# Designing a nanobody against sulfurtransferase TusB

The binder covers a patch of gammaproteobacterial TusB where helices, bearing a tryptophan and acidic side chains, adjoin a loop with accessible backbone. All structures here are model-generated, and every effect on binding is predicted from them rather than measured.

Target sequence: MILHTVNKPPSHAALSDCLAVMASDDLMLLIEDGVYCLHEVSGDSRVHVLTPDLEARGLWDRLPAELTAVDYAGFVGLCTRVNKIKTWA

Starting nanobody, the first running best: QVQLVESGGGLVRTGGSLRLSCAASGSILSTNRVKWYRQAPGLQREWIATIAKDGKTEYASSVEGRFTGSRENEETVYLYLNNLEPEDTAVYYCEVLVRSTASLYWGQGTQVTVSS

Modelled complex:
């Protein structure tokens, strides 16, 4: 189980490259500018979004209903559950 | 200090109904979106419903048409569970996303058990 972090907006290849290789039991976390990808992946149950980065970018009210959010404590929780963390920048 | 309390779970037969409650003091539920999740033994939490600040609701396809979320008042949100099936057996959680701290809070959950 790998936690994939995406920190680039949808205009960057990071999201598409990550999706091409993630296993079905892997997790994704959108962080920093990666939170702008939220509508591209809202239907994927593997995907999470970091709430401080949503708020900092004015996206709080744009969070899709089905997309799971985590705060910093939740981010730490995800990190403790996986074997490896891979960054897509 | 945010404390969410889910209640209203229990044992029902297939086809039965329950009303779950999510309660918190103050204005935290009325000023923020509230989500419902459930977790069956050995499975990951499953998103099932979102209730926006303005009362608009959205549902997972697995429960749409059977479950209804609503805001009762400043301190209480309901989830009505209808036409229950054994696969609906789970612990049900409400979650509030608090904008002012960018934090999430969960209750301890309420058990729903549906017998055949």
């Amino acid at each position: 189980m790998i936690l994939h972090t995406v920190n680039k907006p949808p205009s960057h290849a990071a999201l598409s490259d990550c999706l091409a290789v993630m296993a079905s039991d892997d997790l994704m976390l959108l962080i920093e500018d990666g939170v702008y990808c939220l509508h591209e992946v809202s239907g994927d149950s593997r995907v999470h979004v970091l709430t401080p980065d949503l708020e900092a970018r004015g996206l709080w009210d744009r969070l899709p209903a089905e997309l799971t959010a985590v705060d910093y404590a939740g981010f730490v929780g995800l990190c403790t559950r996986v074997n490896k963390i891979k960054t897509w920048a | 200090q945010v404390q969410l309390v889910e209640s209203g779970g229990g044992l029902v037969r297939t086809g039965g109904s329950l009303r779950l409650s999510c309660a918190a003091s103050g204005s935290i539920l009325s000023t923020n979106r509230v989500k419902w999740y459930r977790q069956a033994p050995g499975l990951q939490r499953e998103w099932i419903a979102t209730i926006a600040k303005d009362g608009k609701t959205e549902y997972a396809s697995s429960v749409e048409g059977r479950f209804t979320g609503s805001r009762e008042n400043e301190e209480t949100v309901y989830l009505y569970l209808n036409n229950l099936e054994p696969e609906d057996t789970a612990v049900y959680y409400c979650e509030v996303l608090v904008r002012s701290t960018a934090s999430l809070y969960w209750g301890q959950g309420t058990q729903v058990t549906v017998s055949s």

Numbering is sequential along each chain, with no antibody scheme. Every swap is in the binder, whose variable loops are CDR1, CDR2 and CDR3.

1. Problem: What follows from R99->S and S103->T in CDR3? Solution: Predicted affinity falls sharply. R99 lies against target E55 and W60 and forms salt bridges with E55 and D61, while S103 only grazes the target. The variant has no reliable pose, plausibly because serine lacks arginine's reach and charge.

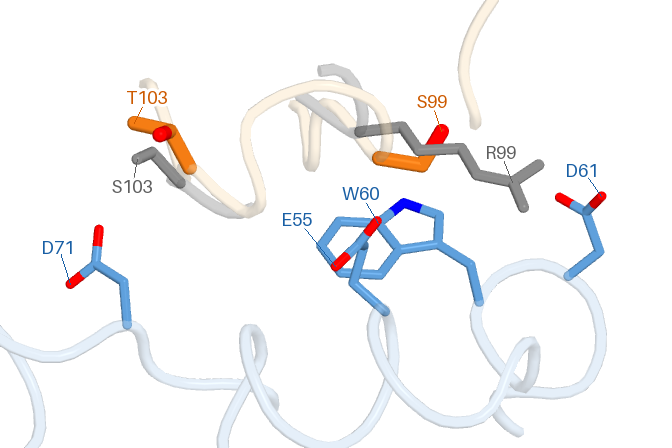
R99->S and S103->T near target E55, W60, D61 and D71, with old side chains gray, new ones orange and target residues blue. Each close-up shows one of several predicted models, with close polar atoms joined by dashes; only those that persist from model to model count as bonds in the text.

2. Problem: How do R33->I in CDR1 and A102->L in CDR3 fare? Solution: The modelled interface improves, and both swaps enter the running best. I33 gives up arginine's hydrogen bonds to the backbone of target W60 and L63. L102 keeps its backbone bond to target T51, and its packing shifts from T51 and P52 to P52, E55 and W60. Covering more nonpolar surface may outweigh the lost bonds, though neither swap is tested alone.

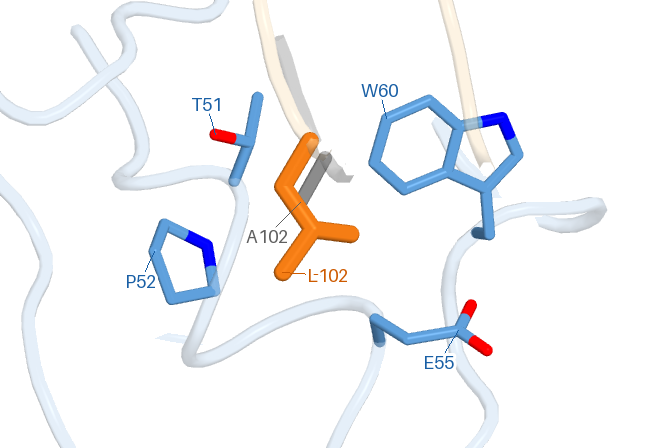
A102->L beside target T51, P52, E55 and W60.

3. Problem: What about K35->D in CDR1 with L97->W in CDR3? Solution: The design is predicted to bind far worse. K35 hydrogen-bonds to the backbone of target A65 and L67, and L97 rests on target A69. No dependable pose emerges. Aspartate cannot donate lysine's bonds, and tryptophan may be too bulky.

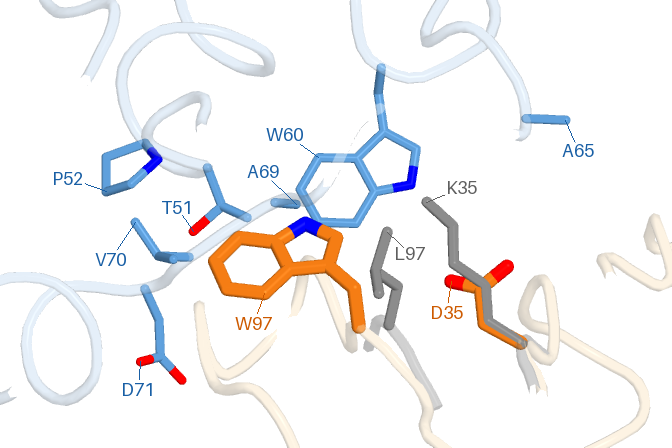
K35->D and L97->W laid onto the earlier pose, near target W60, A65 and A69.

4. Problem: What do T50->W in CDR2 and L97->A do? Solution: The modelled interface deteriorates badly. W50 still touches target A65 but loses threonine's hydrogen bond to its backbone. A97 contacts target W60 instead of A69, and binder Y37 loses its bond to target T68, suggesting a disturbed fit along the loop.

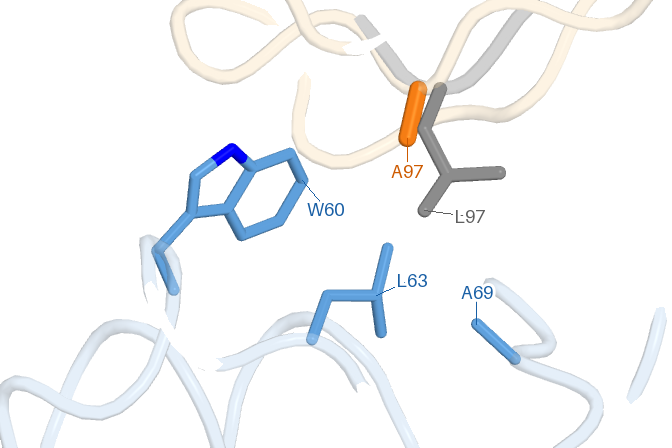
L97->A with target W60, L63 and A69.

5. Problem: How does CDR3 respond to R99->M and L104->K? Solution: By the model, the variant is much less likely to bind, and its placement is uncertain. Methionine cannot form R99's salt bridges. Lysine puts a charge where L104 lies along target A69, V70 and D71. Either swap could be responsible.

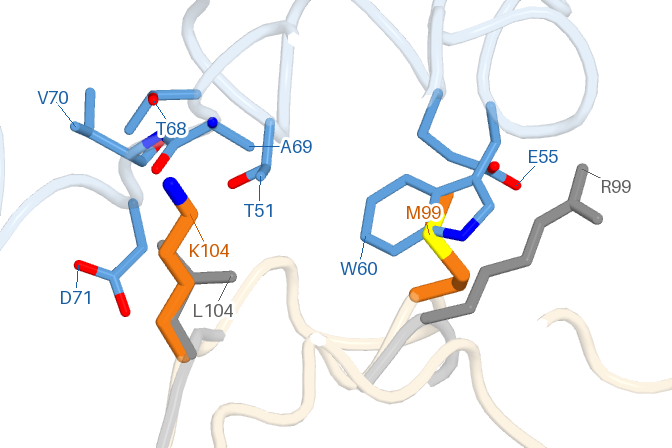
R99->M and L104->K on the earlier pose, near target E55, W60, V70 and D71.

6. Problem: Where do T50->L and L97->W leave the design? Solution: It scores far below the running best, with no trustworthy pose. Leucine lacks threonine's hydroxyl for bonding to target A65, and tryptophan may crowd the space beside target A69.

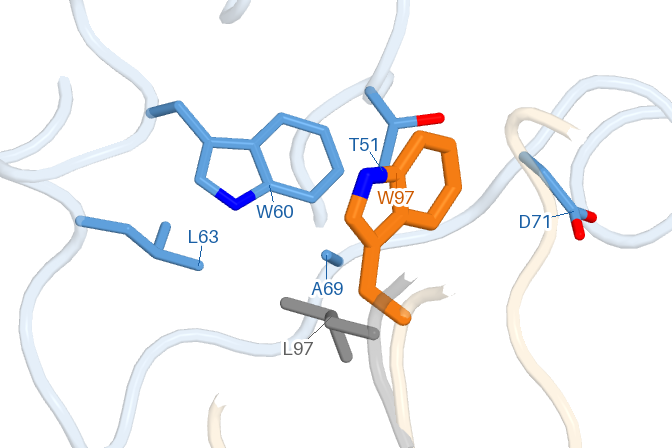
L97->W on the earlier pose, near target W60, L63 and A69.

7. Problem: What comes of I33->L with R99->W? Solution: Predicted affinity drops steeply, and the model cannot place the binder reliably. I33 only brushes target W60, so the likelier cause is losing R99's charge beside target E55 and D61, although the pairing leaves this unproven.

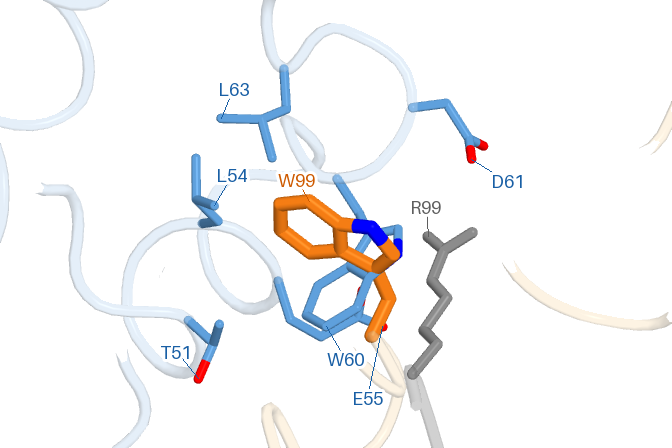
R99->W on the earlier pose, near target E55, W60 and D61.

8. Problem: What is the effect of V98->W and S103->R in CDR3? Solution: The variant is predicted to bind much worse. V98 and S103 merely skim target W60 and D71, respectively, and no clear new pose emerges, so the contacts do not explain the result.

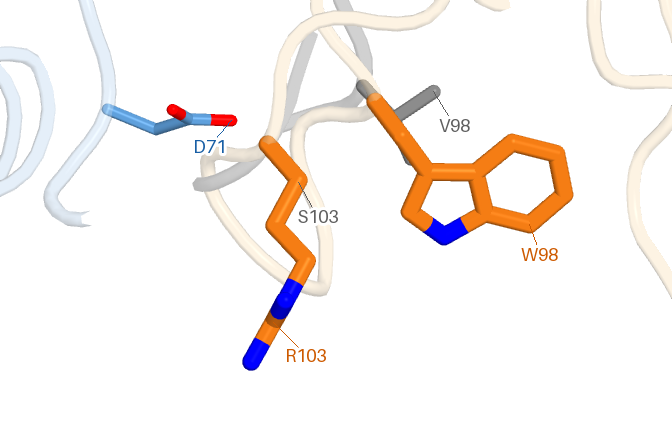
V98->W and S103->R on the earlier pose, with target D71.

9. Problem: How do L97->F and L102->A compare with the running best? Solution: They score far below it, leaving the pose unresolved. Alanine probably gives up leucine's reach to target E55 and W60, while a rigid phenyl ring may fit poorly by target A69.

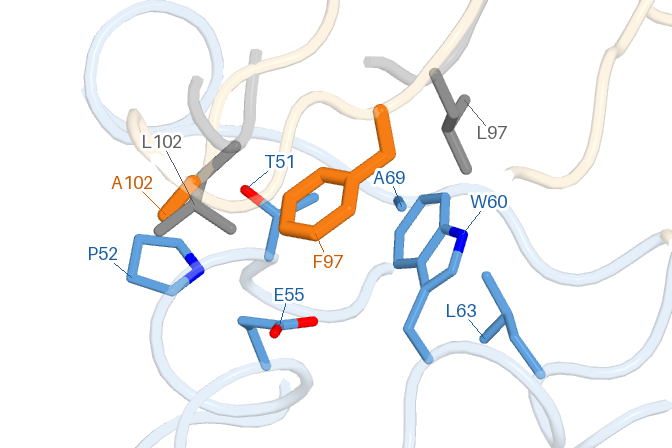
L97->F and L102->A among target P52, E55, W60 and A69.

10. Problem: What happens with K53->Y in CDR2 and L102->I? Solution: Binding becomes far less likely, by the model, which finds no convincing pose. K53 hardly reaches target D61, whereas L102 nestles against target P52, E55 and W60. Isoleucine's earlier branching may spoil that fit, or lysine's charge may matter at a distance.

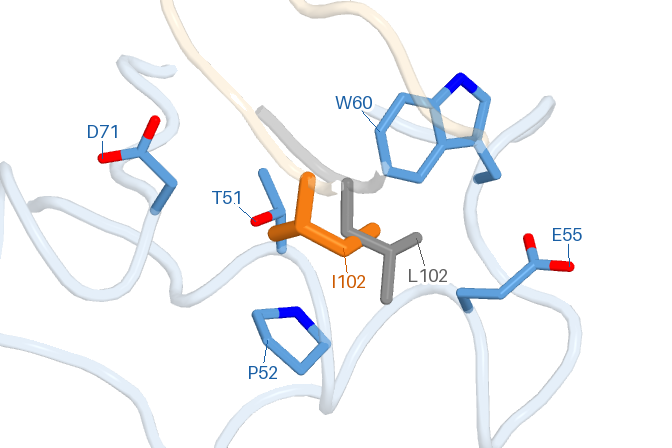
L102->I on the earlier pose, near target P52, E55 and W60.

11. Problem: What do K35->G and L102->K bring? Solution: Predicted affinity falls a long way, and the binder's position is uncertain. Glycine has no side chain to bond with the backbone of target A65 and L67. Lysine may be too polar for leucine's place by target P52 and W60.

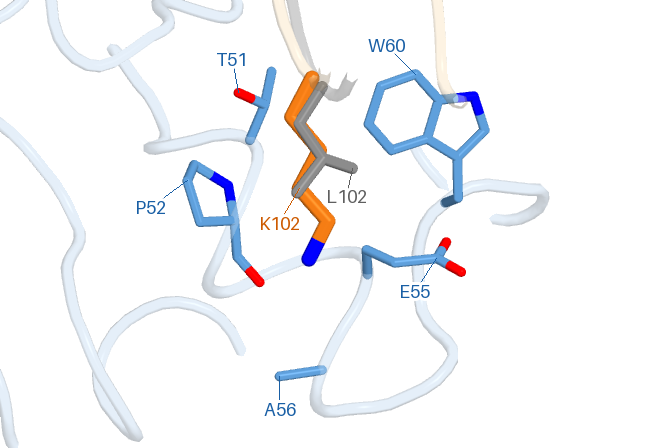
L102->K on the earlier pose, near target P52, E55, A56 and W60.

12. Problem: How does the design take L97->Q and L104->S? Solution: It is predicted to bind far worse and has no settled pose. Both leucines contact target A69, and L104 also meets target V70 and D71. Polar replacements probably weaken this nonpolar packing.

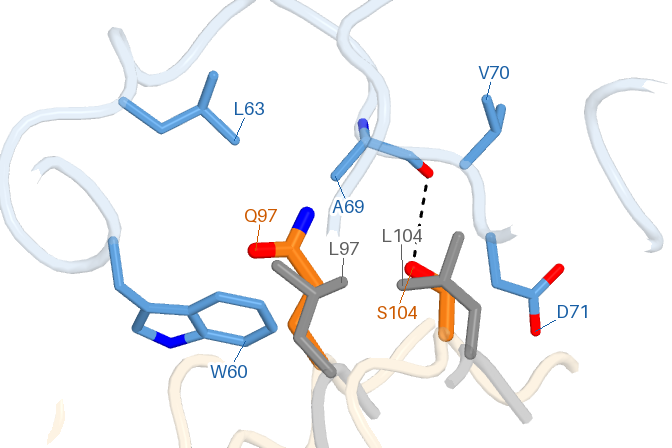
L97->Q and L104->S with target W60, A69, V70 and D71.

13. Problem: What results from R99->F and S103->N? Solution: The variant scores far below the running best and cannot be placed with confidence. S103 has little contact to lose. Phenylalanine could in principle lie against target W60 but cannot pair with the acids E55 and D61, a plausible cost.

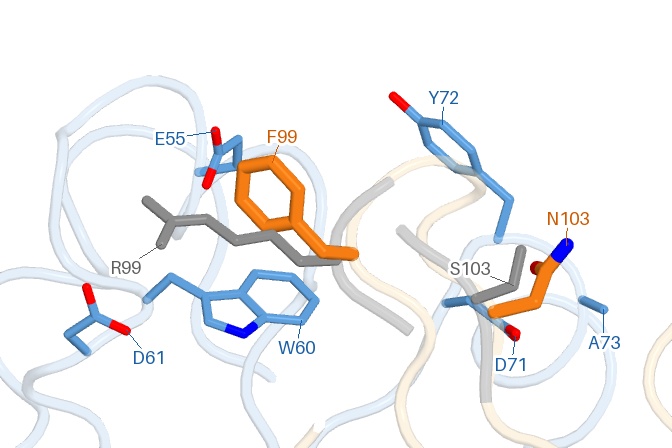
R99->F and S103->N on the earlier pose, near target E55, W60, D61 and D71.

14. Problem: What about T31->K in CDR1 with L104->V? Solution: Predicted affinity rises sharply, and the running best takes both swaps. V104 keeps the backbone hydrogen bond to target D71 and the packing against V70 and D71, but leaves A69. Neither residue at binder position 31 touches the target steadily. Valine may suit an extended backbone, and lysine may complement the acidic target, but the contacts do not explain the gain or assign it to either swap.

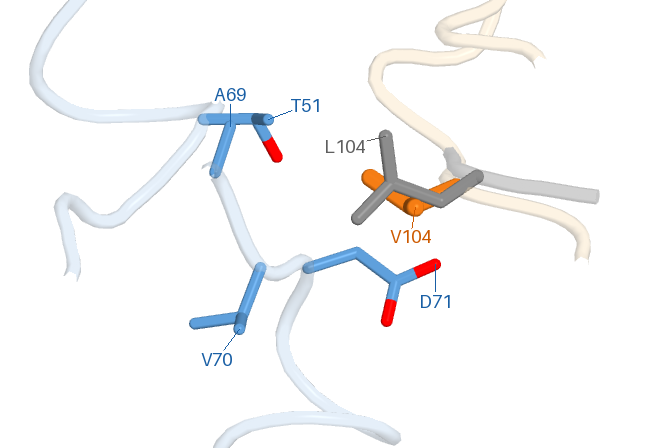
L104->V beside target T51, A69, V70 and D71.

15. Problem: How do R99->Y and V104->T fare? Solution: The modelled interface deteriorates greatly. Y99 still lies against target E55 and W60 and hydrogen-bonds to E55, but the salt bridges vanish. T104 keeps the backbone bond to target D71 without valine's packing, and binder L97 leaves target A69. Hydrogen bonds apparently cannot replace the lost charge pairing and packing.

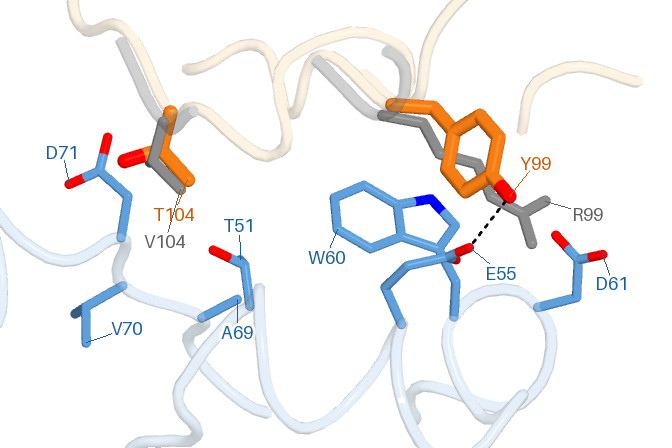
R99->Y and V104->T with target E55, W60, D61, V70 and D71.

16. Problem: What follows from K35->A and L102->M? Solution: By the model, the design is much less likely to bind, and no reliable pose appears. Alanine cannot make K35's bonds to the target loop, and flexible methionine may fit against target P52 and W60 less snugly than leucine.

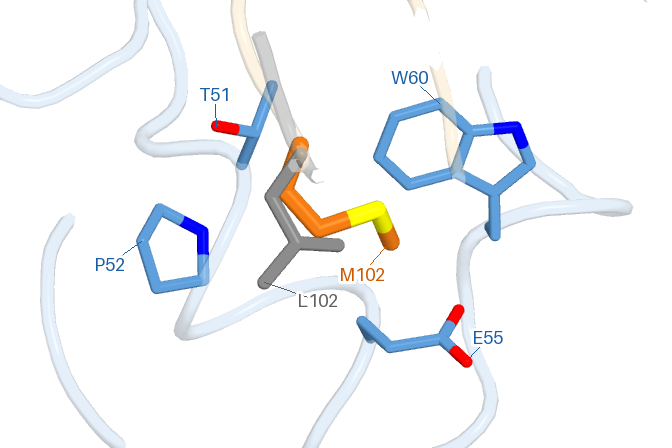
L102->M on the earlier pose, near target T51, P52, E55 and W60.

17. Problem: Where do T50->I and L102->S leave the design? Solution: It scores below the running best. I50 touches target A65 without the hydrogen bond. S102 keeps the backbone bond to target T51 but retreats from E55 and W60 to T51 and P52. Binder L97 also loses target A69. These losses seem to outweigh any relief from binder E58 no longer sitting near the like-charged target E66.

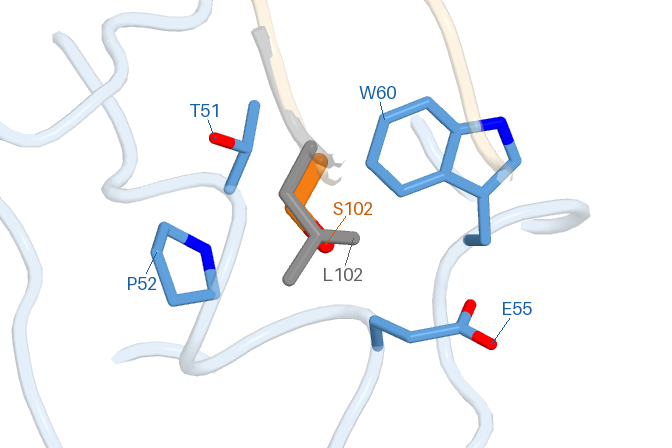
L102->S beside target T51, P52, E55 and W60.

18. Problem: What happens when T50->I accompanies V104->P? Solution: Predicted affinity falls steeply. I50 again forfeits the bond to target A65. Proline, which has no backbone NH, loses the bond to target D71 as well as contact with V70. Binder S103 gains a bond to D71, but binder W47 loses its bond to A65 and binder E58 its packing there, suggesting a looser hold on the loop.

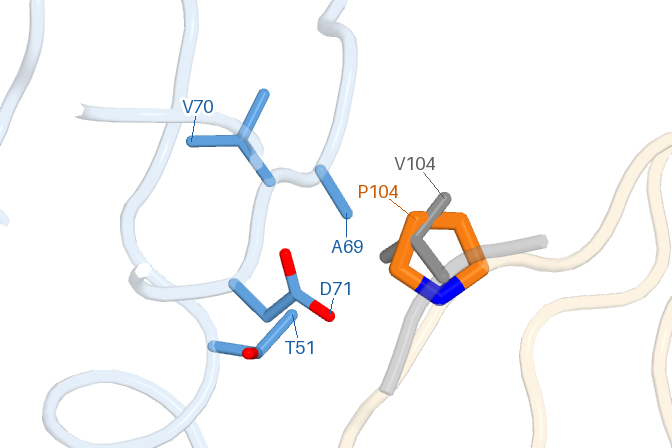
V104->P beside target T51, A69, V70 and D71.

The best design overall comes from step 14. It carries T31->K, R33->I, A102->L and L104->V and is predicted to bind far better than the start, with a confidently modelled interface.

Final sequence: QVQLVESGGGLVRTGGSLRLSCAASGSILSKNIVKWYRQAPGLQREWIATIAKDGKTEYASSVEGRFTGSRENEETVYLYLNNLEPEDTAVYYCEVLVRSTLSVYWGQGTQVTVSS

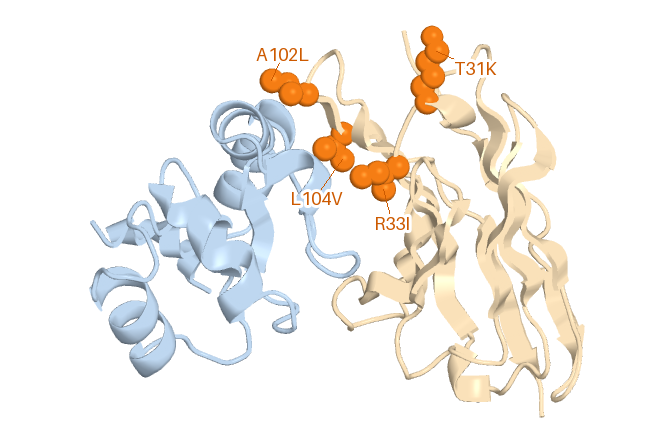
The whole final complex, with the target pale blue, the binder pale orange and side chains that differ from the start as orange spheres.

On TusB's helices, the predictions favor charge pairing alongside nonpolar packing. Binder R99 bridges target E55 and D61 while lying against W60, and binder L102 covers target P52, E55 and W60 while its backbone bonds to T51.

Along the target loop, they favor hydrogen-bonding side chains: binder K35, W47 and T50 engage the backbone around target A65, and binder Y37 bonds to target T68. Modest aliphatic residues complete the fit, with binder L97 against target W60 and A69, and binder V104 against V70 and D71, its backbone free to bond.

The predictions argue against removing the charge at binder position 99 or the hydrogen-bond donors at 35 and 50, replacing leucine at 97 or 102, and putting a polar residue or proline at 104. Because every step pairs swaps, these preferences for individual positions remain inferences.